User: A tyrosine juts from a loop of my target, a Lactobacillus DUF1828 domain-containing protein, toward a 69-residue helical minibinder.

Target: MFDTEKMKKIYFEWIDKKIQFVPSKTKDYLTITTPFLDMYNDYIELVVFKGKGTEYVISDDGYTLDELGLLDIELNKKSKRSKYFRSILLNFGVKESDGELIIEFDDLNEFPDAQNRLTQCMLQVFDLLQTSKNNVIQYFKEDVTN

Starting binder: MEDPDDEDEALSAINSDIREIRFRIRRLEYAMSDRKESGPDIAEAIRAAIAELRAAEKERRELRARRER

The predicted pose of the binder on its target:
């Protein structure tokens, strides 16, 4: 018999410790450090700031596209990788804006979903960077059904 | 010579620098799109900040490559 309420409490207490929210002291933005890892085993960091026409923007701070450019992936061409990259963005409702991957929103209640979608988008793009290692099984095990 | 923890601290510092530079670029771009600011001075500030960003991104890539060796 599972103690559902205790299991839920343990999980939320763990995640609360693992995600760090650090506001800028002199600037109007928030840094979020997540427990999710990029391809270098570094924690994924996101930023939240006020948009031009929206109350909030959550962004990867340009990290993903900088890494893609470093690995010689040509995103502005009509290559299969470029098309797949664009389909990933579309799947998660993520925009590319001036080298950043972003989600814009007005209602703070959208924030948990926006953070999750942007993080998942980044993780899937990182897998694209590893397709040259010929690990096709990881692609087939990626199930987007939620 | 250098401690592996020093490399992680350097990466953290450069990531912080990049966040600050990108925030500055966003603010300058907002000021340019408003009717308030003149184009030449802000355009020059944006170009300088973008050059700073590219240098910081290059430094991060080089530092990460050294760590991965």
């Amino acid at each position: 018999m599972f103690d559902t309420e205790k299991m839920k409490k343990i999980y939320f207490e763990w995640i609360d410790k693992k995600i760090q929210f650090v506001p800028s002291k002199t600037k109007d933005y928030l840094t979020i450090t997540t427990p999710f890892l990029d391809m270098y085993n570094d924690y994924i960091e996101l930023v939240v700031f006020k948009g031009k026409g929206t109350e909030y923007v959550i962004s990867d701070d340009g990290y993903t596209l900088d890494e893609l450019g470093l690995l010689d992936i040509e995103l502005n061409k009509k290559s299969k990788r470029s098309k797949y990259f664009r389909s990933i963005l579309l799947n998660f409702g993520v925009k590319e804006s001036d080298g950043e991957l972003i989600i814009e929103f007005d209602d703070l209640n959208e924030f948990p979903d926006a953070q999750n979608r942007l993080t998942q988008c980044m993780l899937q793009v990182f897998d694209l960077l590893q397709t040259s290692k010929n690990n096709v099984i990881q692609y087939f095990k990626e199930d987007v059904t939620n | 010579m250098e401690d592996p923890d020093d490399e992680d601290e350097a990466l953290s510092a450069i990531n912080s620098d990049i966040r600050e530079i990108r925030f500055r670029i966003r603010r300058l771009e907002y000021a340019m799109s408003d009717r308030k600011e003149s184009g030449p001075d802000i355009a020059e500030a944006i170009r300088a900040a973008i050059a700073e960003l590219r240098a910081a991104e290059k430094e991060r890539r080089e530092l990460r490559a050294r760590r991965e060796r």

How do they meet?

Model: The binder's first helix lies across that tyrosine, Tyr29, and neighbouring strands. Its second faces a target helix bearing Tyr63, Asp66 and Glu67. All structures and binding verdicts here are computed, not measured. Mutated positions are the binder's, their partners the target's, and each design is compared with the incumbent, the best so far.

User: Binder Phe23 touches target Asp28 and Tyr29; Arg26 touches Phe49 and pairs with Asp61 and Glu100; Arg60 touches Tyr63 and pairs with Asp66. Would Phe23Met/Arg26Val/Arg60Tyr hold on more firmly?

Model: No, far less firmly, by prediction. No reliable arrangement emerges, perhaps because neither arginine's replacement can pair with carboxylates.

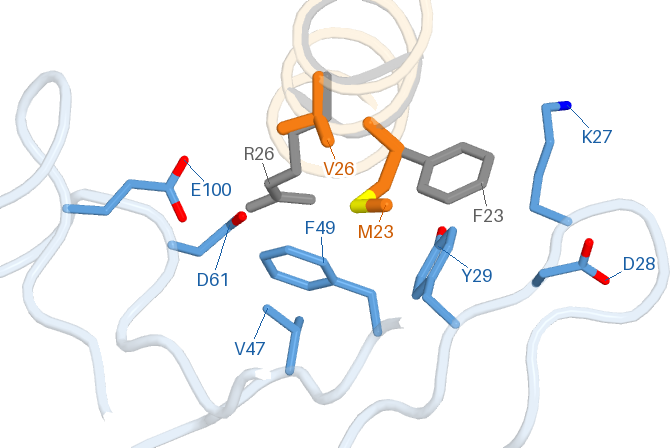
Arg26Val/Phe23Met overlaid on the earlier pose near target Tyr29 and Glu100, with old side chains gray, new ones orange and target residues blue. Each close-up shows one of several predicted models, with close polar atoms joined by dashes; only those that persist from model to model count as bonds in the text.

User: Binder Glu29 sits near the like-charged target Asp98. Is Phe23Asp/Arg26Glu/Glu29Ala expected to increase affinity?

Model: No; a large decrease is expected, and placement is uncertain. Acids at 23 and 26 would face acidic partners, probably outweighing any relief at 29.

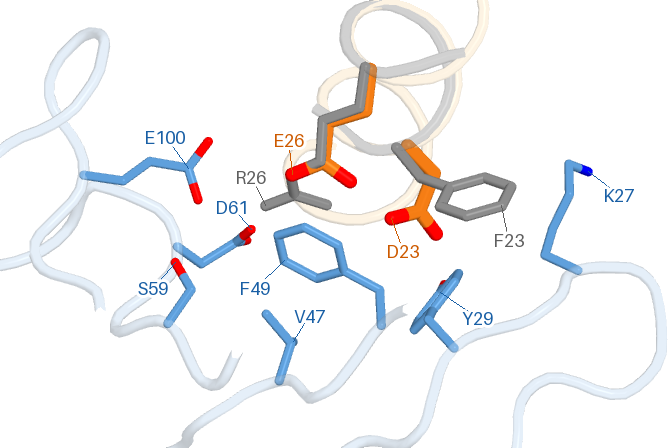
Arg26Glu/Phe23Asp overlaid on the earlier pose near target Tyr29 and Asp61.

User: Binder Arg22 hydrogen-bonds to target Asp61's backbone and pairs with Glu100. Is binding diminished with Arg22Gln/Phe23Tyr/Arg26Ala?

Model: Yes, predicted binding is greatly diminished, without a dependable pose. Glu100 would lose its positive partners, a plausible cause.

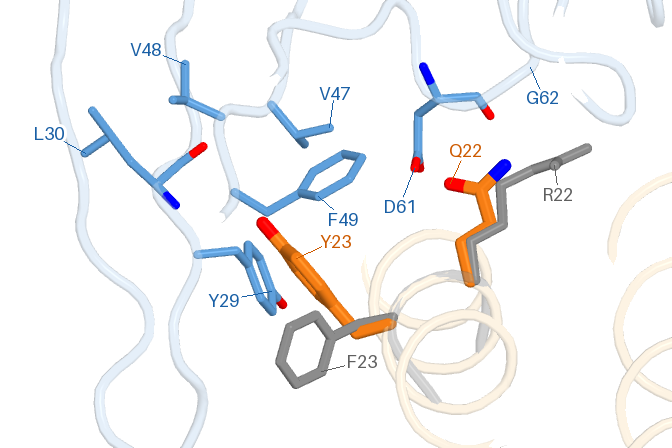
Arg22Gln/Phe23Tyr overlaid on the earlier pose near target Tyr29 and Asp61.

User: Binder Ser16 has no steady partner, while Tyr30 rests on target Gly51 and Lys52. Does Ser16Glu/Phe23Tyr/Tyr30Trp improve recognition?

Model: Yes, predicted recognition improves, making this the incumbent. Tyr23 keeps the ring packing and hydrogen-bonds to target Asp28, Trp30 covers the same residues with a larger ring, and Glu16 stays unpaired. The aromatics may fit better, though neither is tested alone.

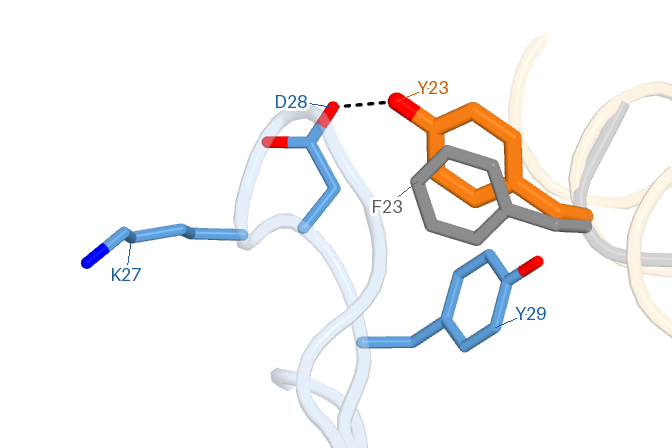
Phe23Tyr beside target Lys27, Asp28 and Tyr29.

User: Binder Arg19 lies on target Tyr29, Thr31 and Val47 and pairs with Glu45; Arg67 pairs with Asp42. Is Arg19Gln/Arg60Met/Arg67Lys a poorer binder than the incumbent?

Model: Yes, far poorer in prediction, with no trustworthy pose. Lysine preserves charge, so neutralizing 19 and 60 seems the likelier cause.

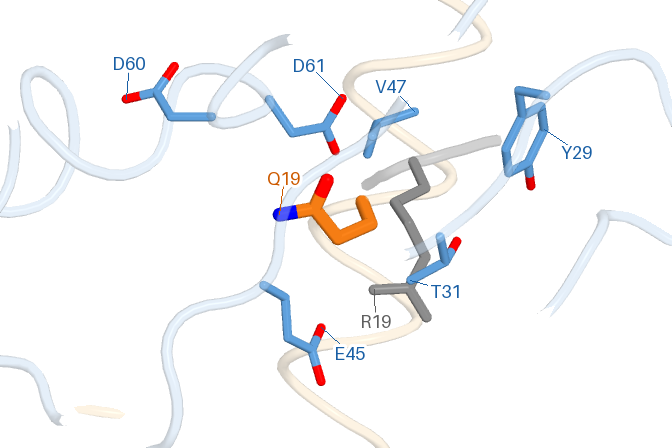
Arg19Gln overlaid on the earlier pose near target Tyr29 and Glu45.

User: With binder Tyr23 against target Asp28 and Tyr29, would Arg19Asn/Tyr23Lys grip more firmly?

Model: No, the modelled grip is far weaker and the docking unresolved. Asparagine probably lacks arginine's reach and charge, while lysine offers no ring.

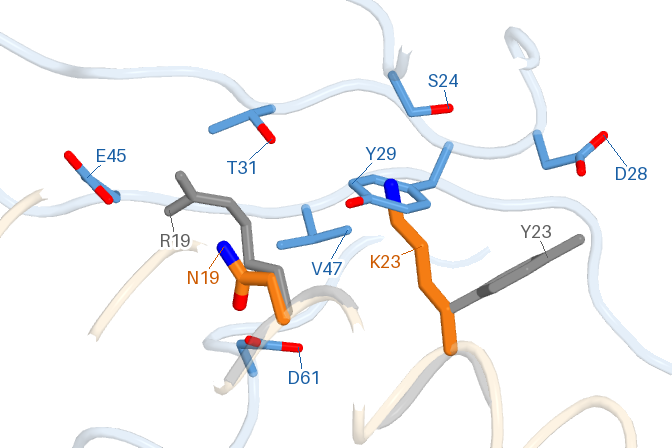
Arg19Asn/Tyr23Lys overlaid on the earlier pose near target Tyr29 and Glu45.

User: Binder Leu11 grazes target Asp42, and Glu57 presses against the like-charged Asp66. Should Leu11Asn/Arg19Ile/Glu57Arg raise affinity?

Model: No; a steep fall is expected, with no convincing complex. Arginine at 57 looks complementary, but isoleucine cannot supply Arg19's polar bonds, which may matter more.

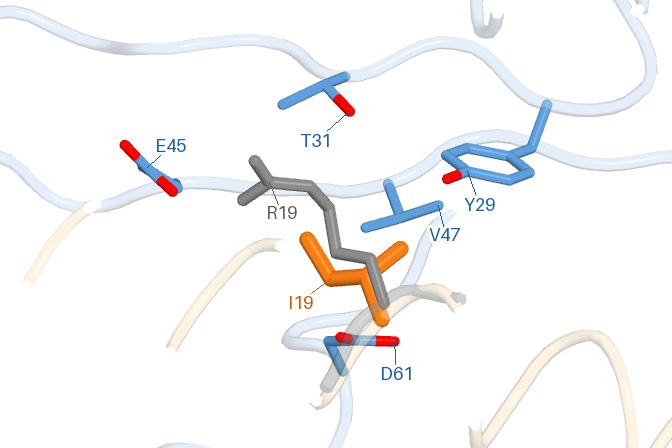
Arg19Ile overlaid on the earlier pose near target Val47 and Glu45.

User: Binder Arg22 engages target Glu100, Trp30 covers Gly51, and Arg67 pairs with Asp42. Does Arg22Asn/Trp30Asn/Arg67Ala diminish binding?

Model: Yes, sharply in the model, leaving the pose doubtful. Shortening all three probably costs both salt bridges and packing.

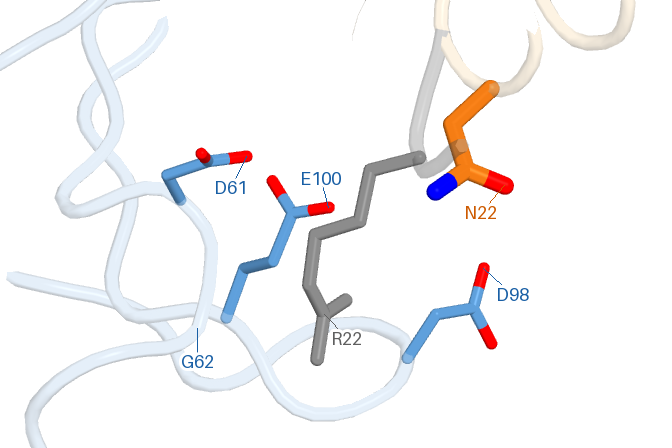
Arg22Asn near target Asp61, Asp98 and Glu100.

User: Binder Glu57 and Arg60 flank target Asp66, and Glu68 touches Tyr40. Does Glu57Lys/Arg60Asp/Glu68Leu improve recognition?

Model: No, computed recognition worsens greatly, and no arrangement is convincing. Aspartate at 60 may repel Asp66 more than Lys57 can compensate.

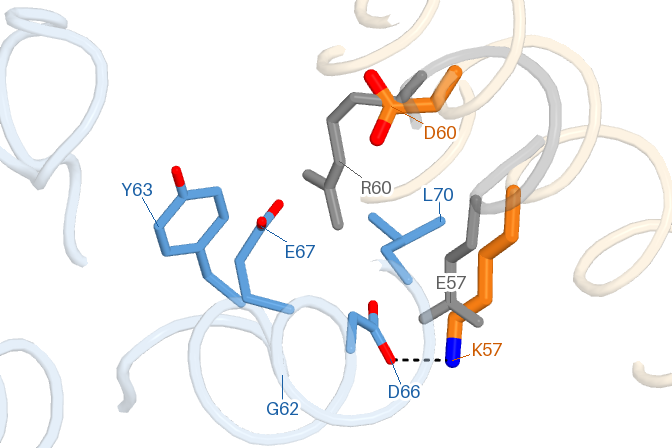
Glu57Lys/Arg60Asp near target Tyr63 and Asp66.

User: Binder Tyr23, Arg26 and Arg60 meet target Tyr29, Glu100 and Asp66, respectively. Is Tyr23Asp/Arg26Met/Arg60Val a poorer binder?

Model: Yes, much poorer by prediction, with uncertain placement. Hydrophobic side chains cannot replace salt bridges, and Asp23 may repel target Asp28.

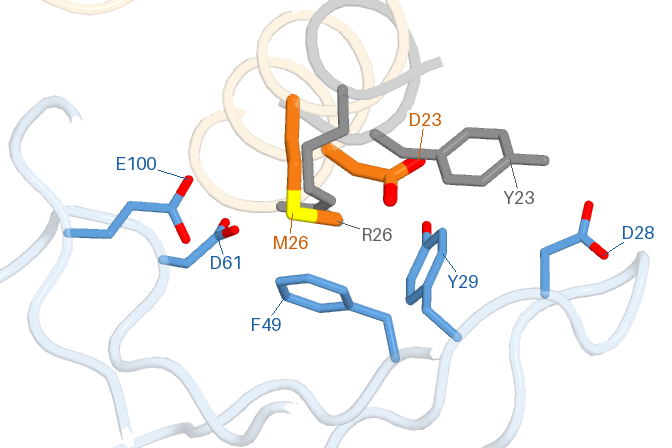
Arg26Met/Tyr23Asp overlaid on the earlier pose near target Asp28 and Phe49.

User: Binder Asn15 brushes target Glu45, and Ile50, on the second helix, has no steady partner. Would Asn15Lys/Ile50Arg hold more firmly?

Model: Yes, more firmly in the model, and it becomes the incumbent. Lys15 pairs with target Glu45 and Arg50 with Asp98, so long, positive side chains seem to suit these acids. Binder Glu20 and Asp34 also gain salt bridges to target Lys27 and Lys52, although Tyr23 loses its hydrogen bond.

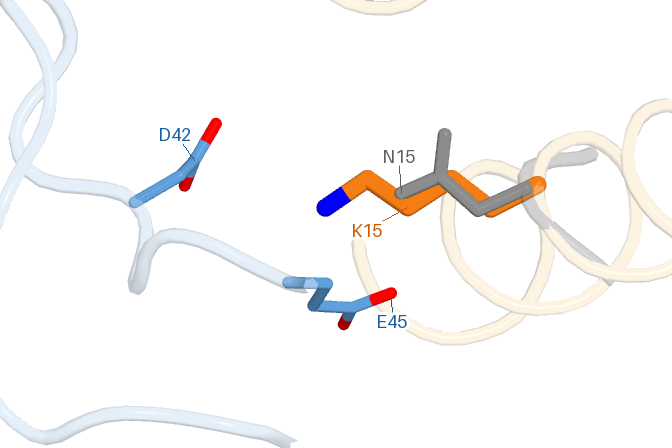
Asn15Lys near target Asp42 and Glu45.

User: Binder Arg22 and Arg26 share target Glu100, while Arg60 holds Asp66. Is Arg22Asp/Arg26Met/Arg60Tyr expected to increase affinity?

Model: No; a large decrease is expected, without a credible pose. Besides removing those pairings, it puts an acid among acids, probably adding repulsion.

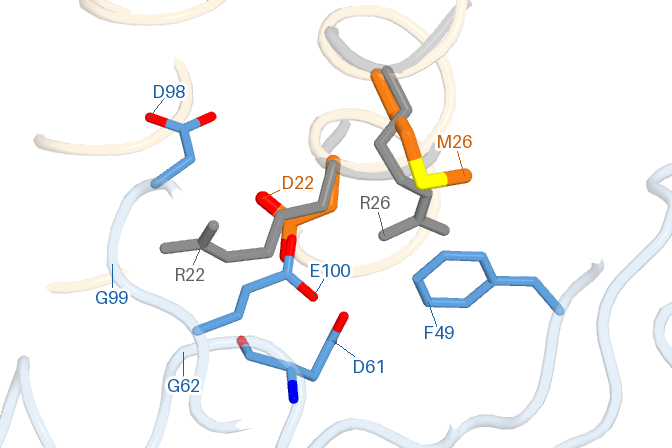
Arg22Asp/Arg26Met overlaid on the earlier pose near target Asp61 and Glu100.

User: Binder Ile25 skims target Asp98, near Arg22's backbone bond to that residue, and Arg19 pairs with Glu45. Is binding diminished with Arg19Tyr/Arg22Ile/Ile25Leu?

Model: Yes, predicted binding drops heavily. The binder docks differently, with Tyr19 grazing target Leu70, Ile22 on Asp66 and Leu25 free. The arginines apparently help position the first helix.

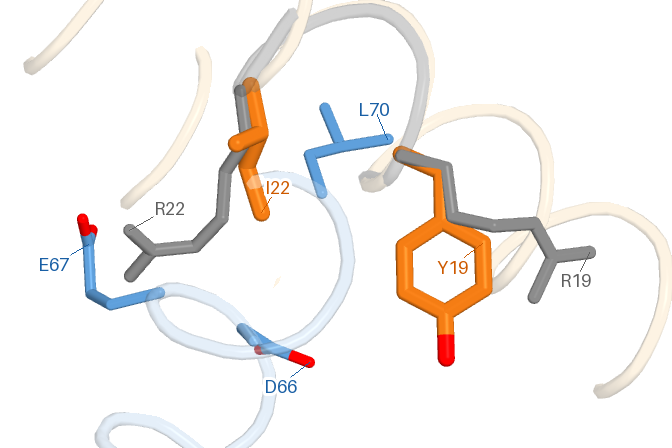
Arg22Ile/Arg19Tyr near target Asp66 and Leu70, with the old binder overlaid on the new pose.

User: Binder Lys15 and Arg19 share target Glu45, and Glu57 touches Asp66. Does Lys15Gln/Arg19Asn/Glu57Gln improve recognition?

Model: No, modelled recognition is far worse. In a different pose, both glutamines hydrogen-bond to target Asp66 and Asn19 has no steady partner. Abandoning Glu45 probably unmoors the helix.

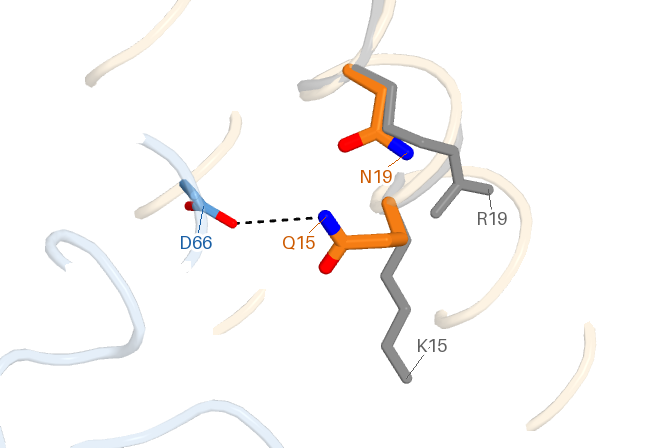
Arg19Asn/Lys15Gln near target Asp66, with the old binder overlaid on the new pose.

User: Binder Glu20 bonds with target Lys27 and Tyr29; Arg64 touches Tyr40 and Tyr63 and pairs with Asp42 and Glu67. Is Glu20Asp/Arg64Ser a poorer binder?

Model: No, it is predicted to be about equivalent, so the incumbent stays. Asp20 keeps the Tyr29 hydrogen bond and Ser64 touches Tyr40. Their salt bridges vanish, so those seem dispensable; the contacts do not explain why.

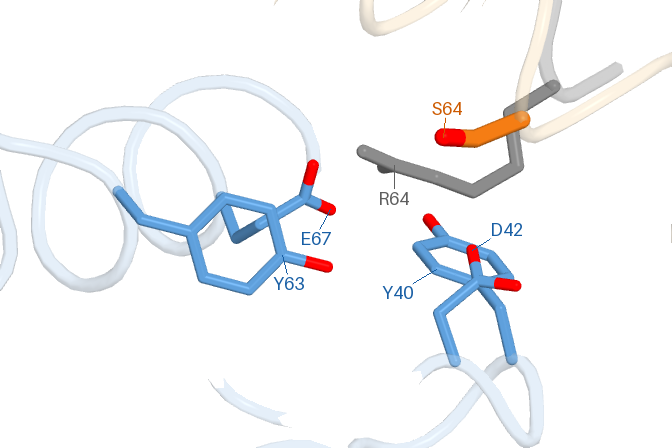
Arg64Ser near target Tyr40, Asp42, Tyr63 and Glu67.

User: Binder Arg22 pairs with target Glu100, and Arg60 with Asp66. Would Arg22Asn/Arg60Leu hold on more firmly?

Model: No, far less firmly, as computed. Asn22 still hydrogen-bonds to target Asp61, but Leu60 loses contact, the pose shifts and binder Arg50 releases Asp98. A neutral hydrogen bond seems insufficient here.

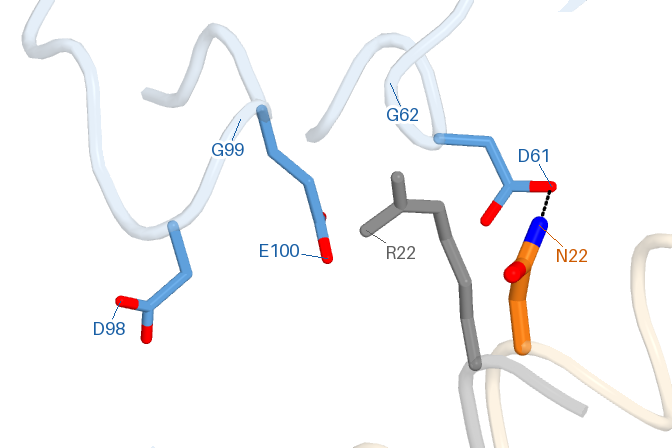
Arg22Asn near target Asp61, Asp98 and Glu100.

User: Binder Tyr23 now rests on target Lys27 and Tyr29, and Trp30 on Gly51 and Lys52. Should Tyr23Glu/Trp30Tyr increase affinity?

Model: No; a large decrease is expected. Glu23 crowds the like-charged target Asp28, Tyr30 loses steady contact, and binder Arg26 releases Glu100. Since Tyr30 makes contact in the starting design, I suspect Glu23 more.

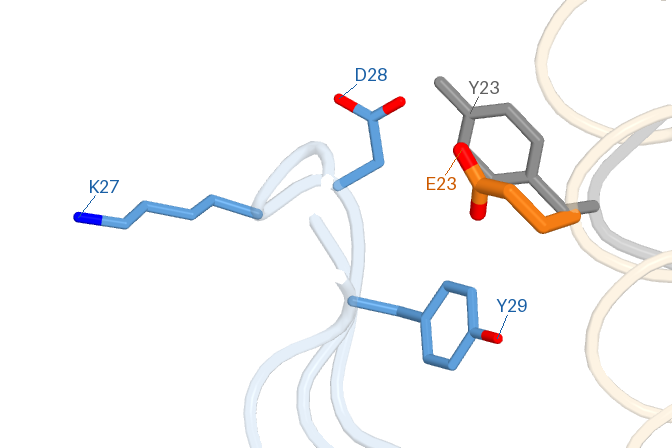
Tyr23Glu beside target Lys27, Asp28 and Tyr29.

User: Binder Arg61 pairs with target Asp66 and touches Leu70, next to Glu57; Glu20 pairs with Lys27. Does Glu20Asp/Glu57Met/Arg61Gly diminish binding?

Model: Yes, greatly, by prediction. Asp20 bonds to target Tyr29, Met57 touches Asp66, Gly61 loses contact, and binder Arg22 trades Glu100 for Asp66. Asp20 is tolerated alongside Ser64, so suspicion falls on the other mutations, especially glycine, which removes a charge and can loosen helices.

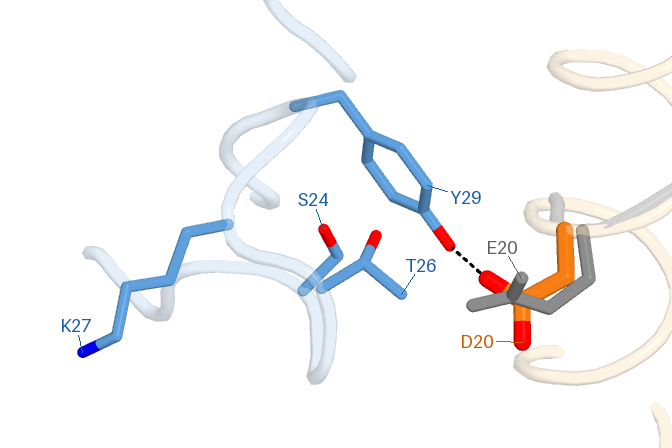
Glu20Asp near target Thr26, Lys27 and Tyr29.

User: Binder Asp5 and Arg24 lack steady partners, and Glu29 still neighbours target Asp98. Does Asp5Glu/Arg24Asp/Glu29Ser improve recognition?

Model: Yes, predicted recognition improves, giving a new incumbent. Asp24 pairs with target Lys27, Ser29 removes the like-charge encounter, and Glu5 stays free. Binder Arg26 also regains target Asp61. Better charge matching is the likely shared explanation.

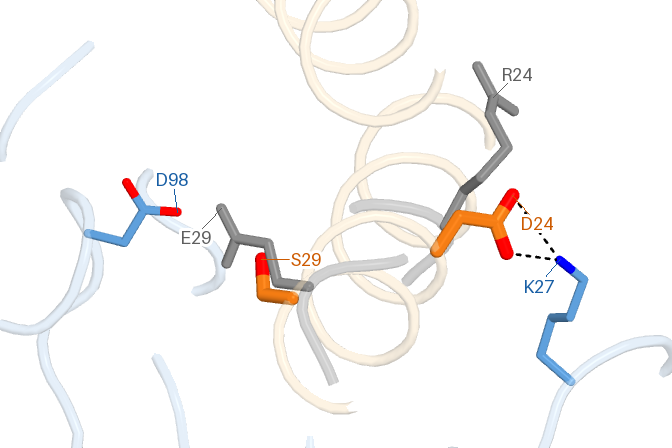
Arg24Asp/Glu29Ser near target Lys27 and Asp98.

User: Which design is best overall?

Model: That last one, predicted to bind far better than the start, with a confidently modelled interface. It carries Asp5Glu/Asn15Lys/Ser16Glu/Phe23Tyr/Arg24Asp/Glu29Ser/Tyr30Trp/Ile50Arg.

Final binder: MEDPEDEDEALSAIKEDIREIRYDIRRLSWAMSDRKESGPDIAEAIRAARAELRAAEKERRELRARRER

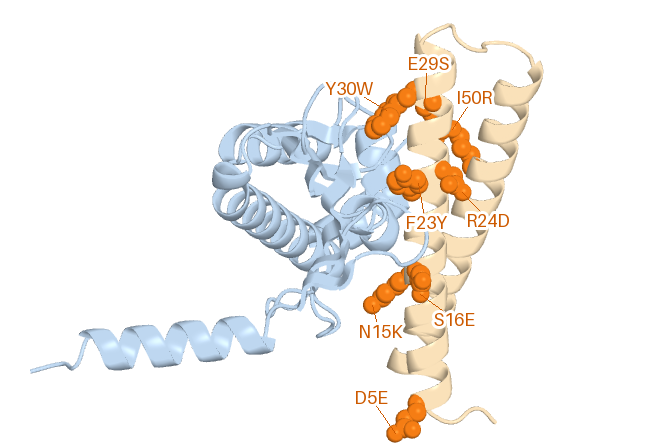
The final complex, target pale blue and binder pale orange, with changed side chains as orange spheres.

User: What does this target want?

Model: The predictions favor binder arginines at 19, 22, 26 and 60, and probably 61, reaching target Glu45, Asp61, Glu100 and Asp66. They favor aromatics at binder 23 and 30, against target Tyr29 and Gly51. Around that core, they lean toward positive side chains at 15 and 50, a neutral one at 29, and acids at 24 and 34 facing target lysines. Binder Arg64 appears replaceable.

They disfavor swapping the core arginines for neutral or acidic residues, acids at 23, and probably glycine at 61. Because mutations come in groups, each position's contribution remains an inference.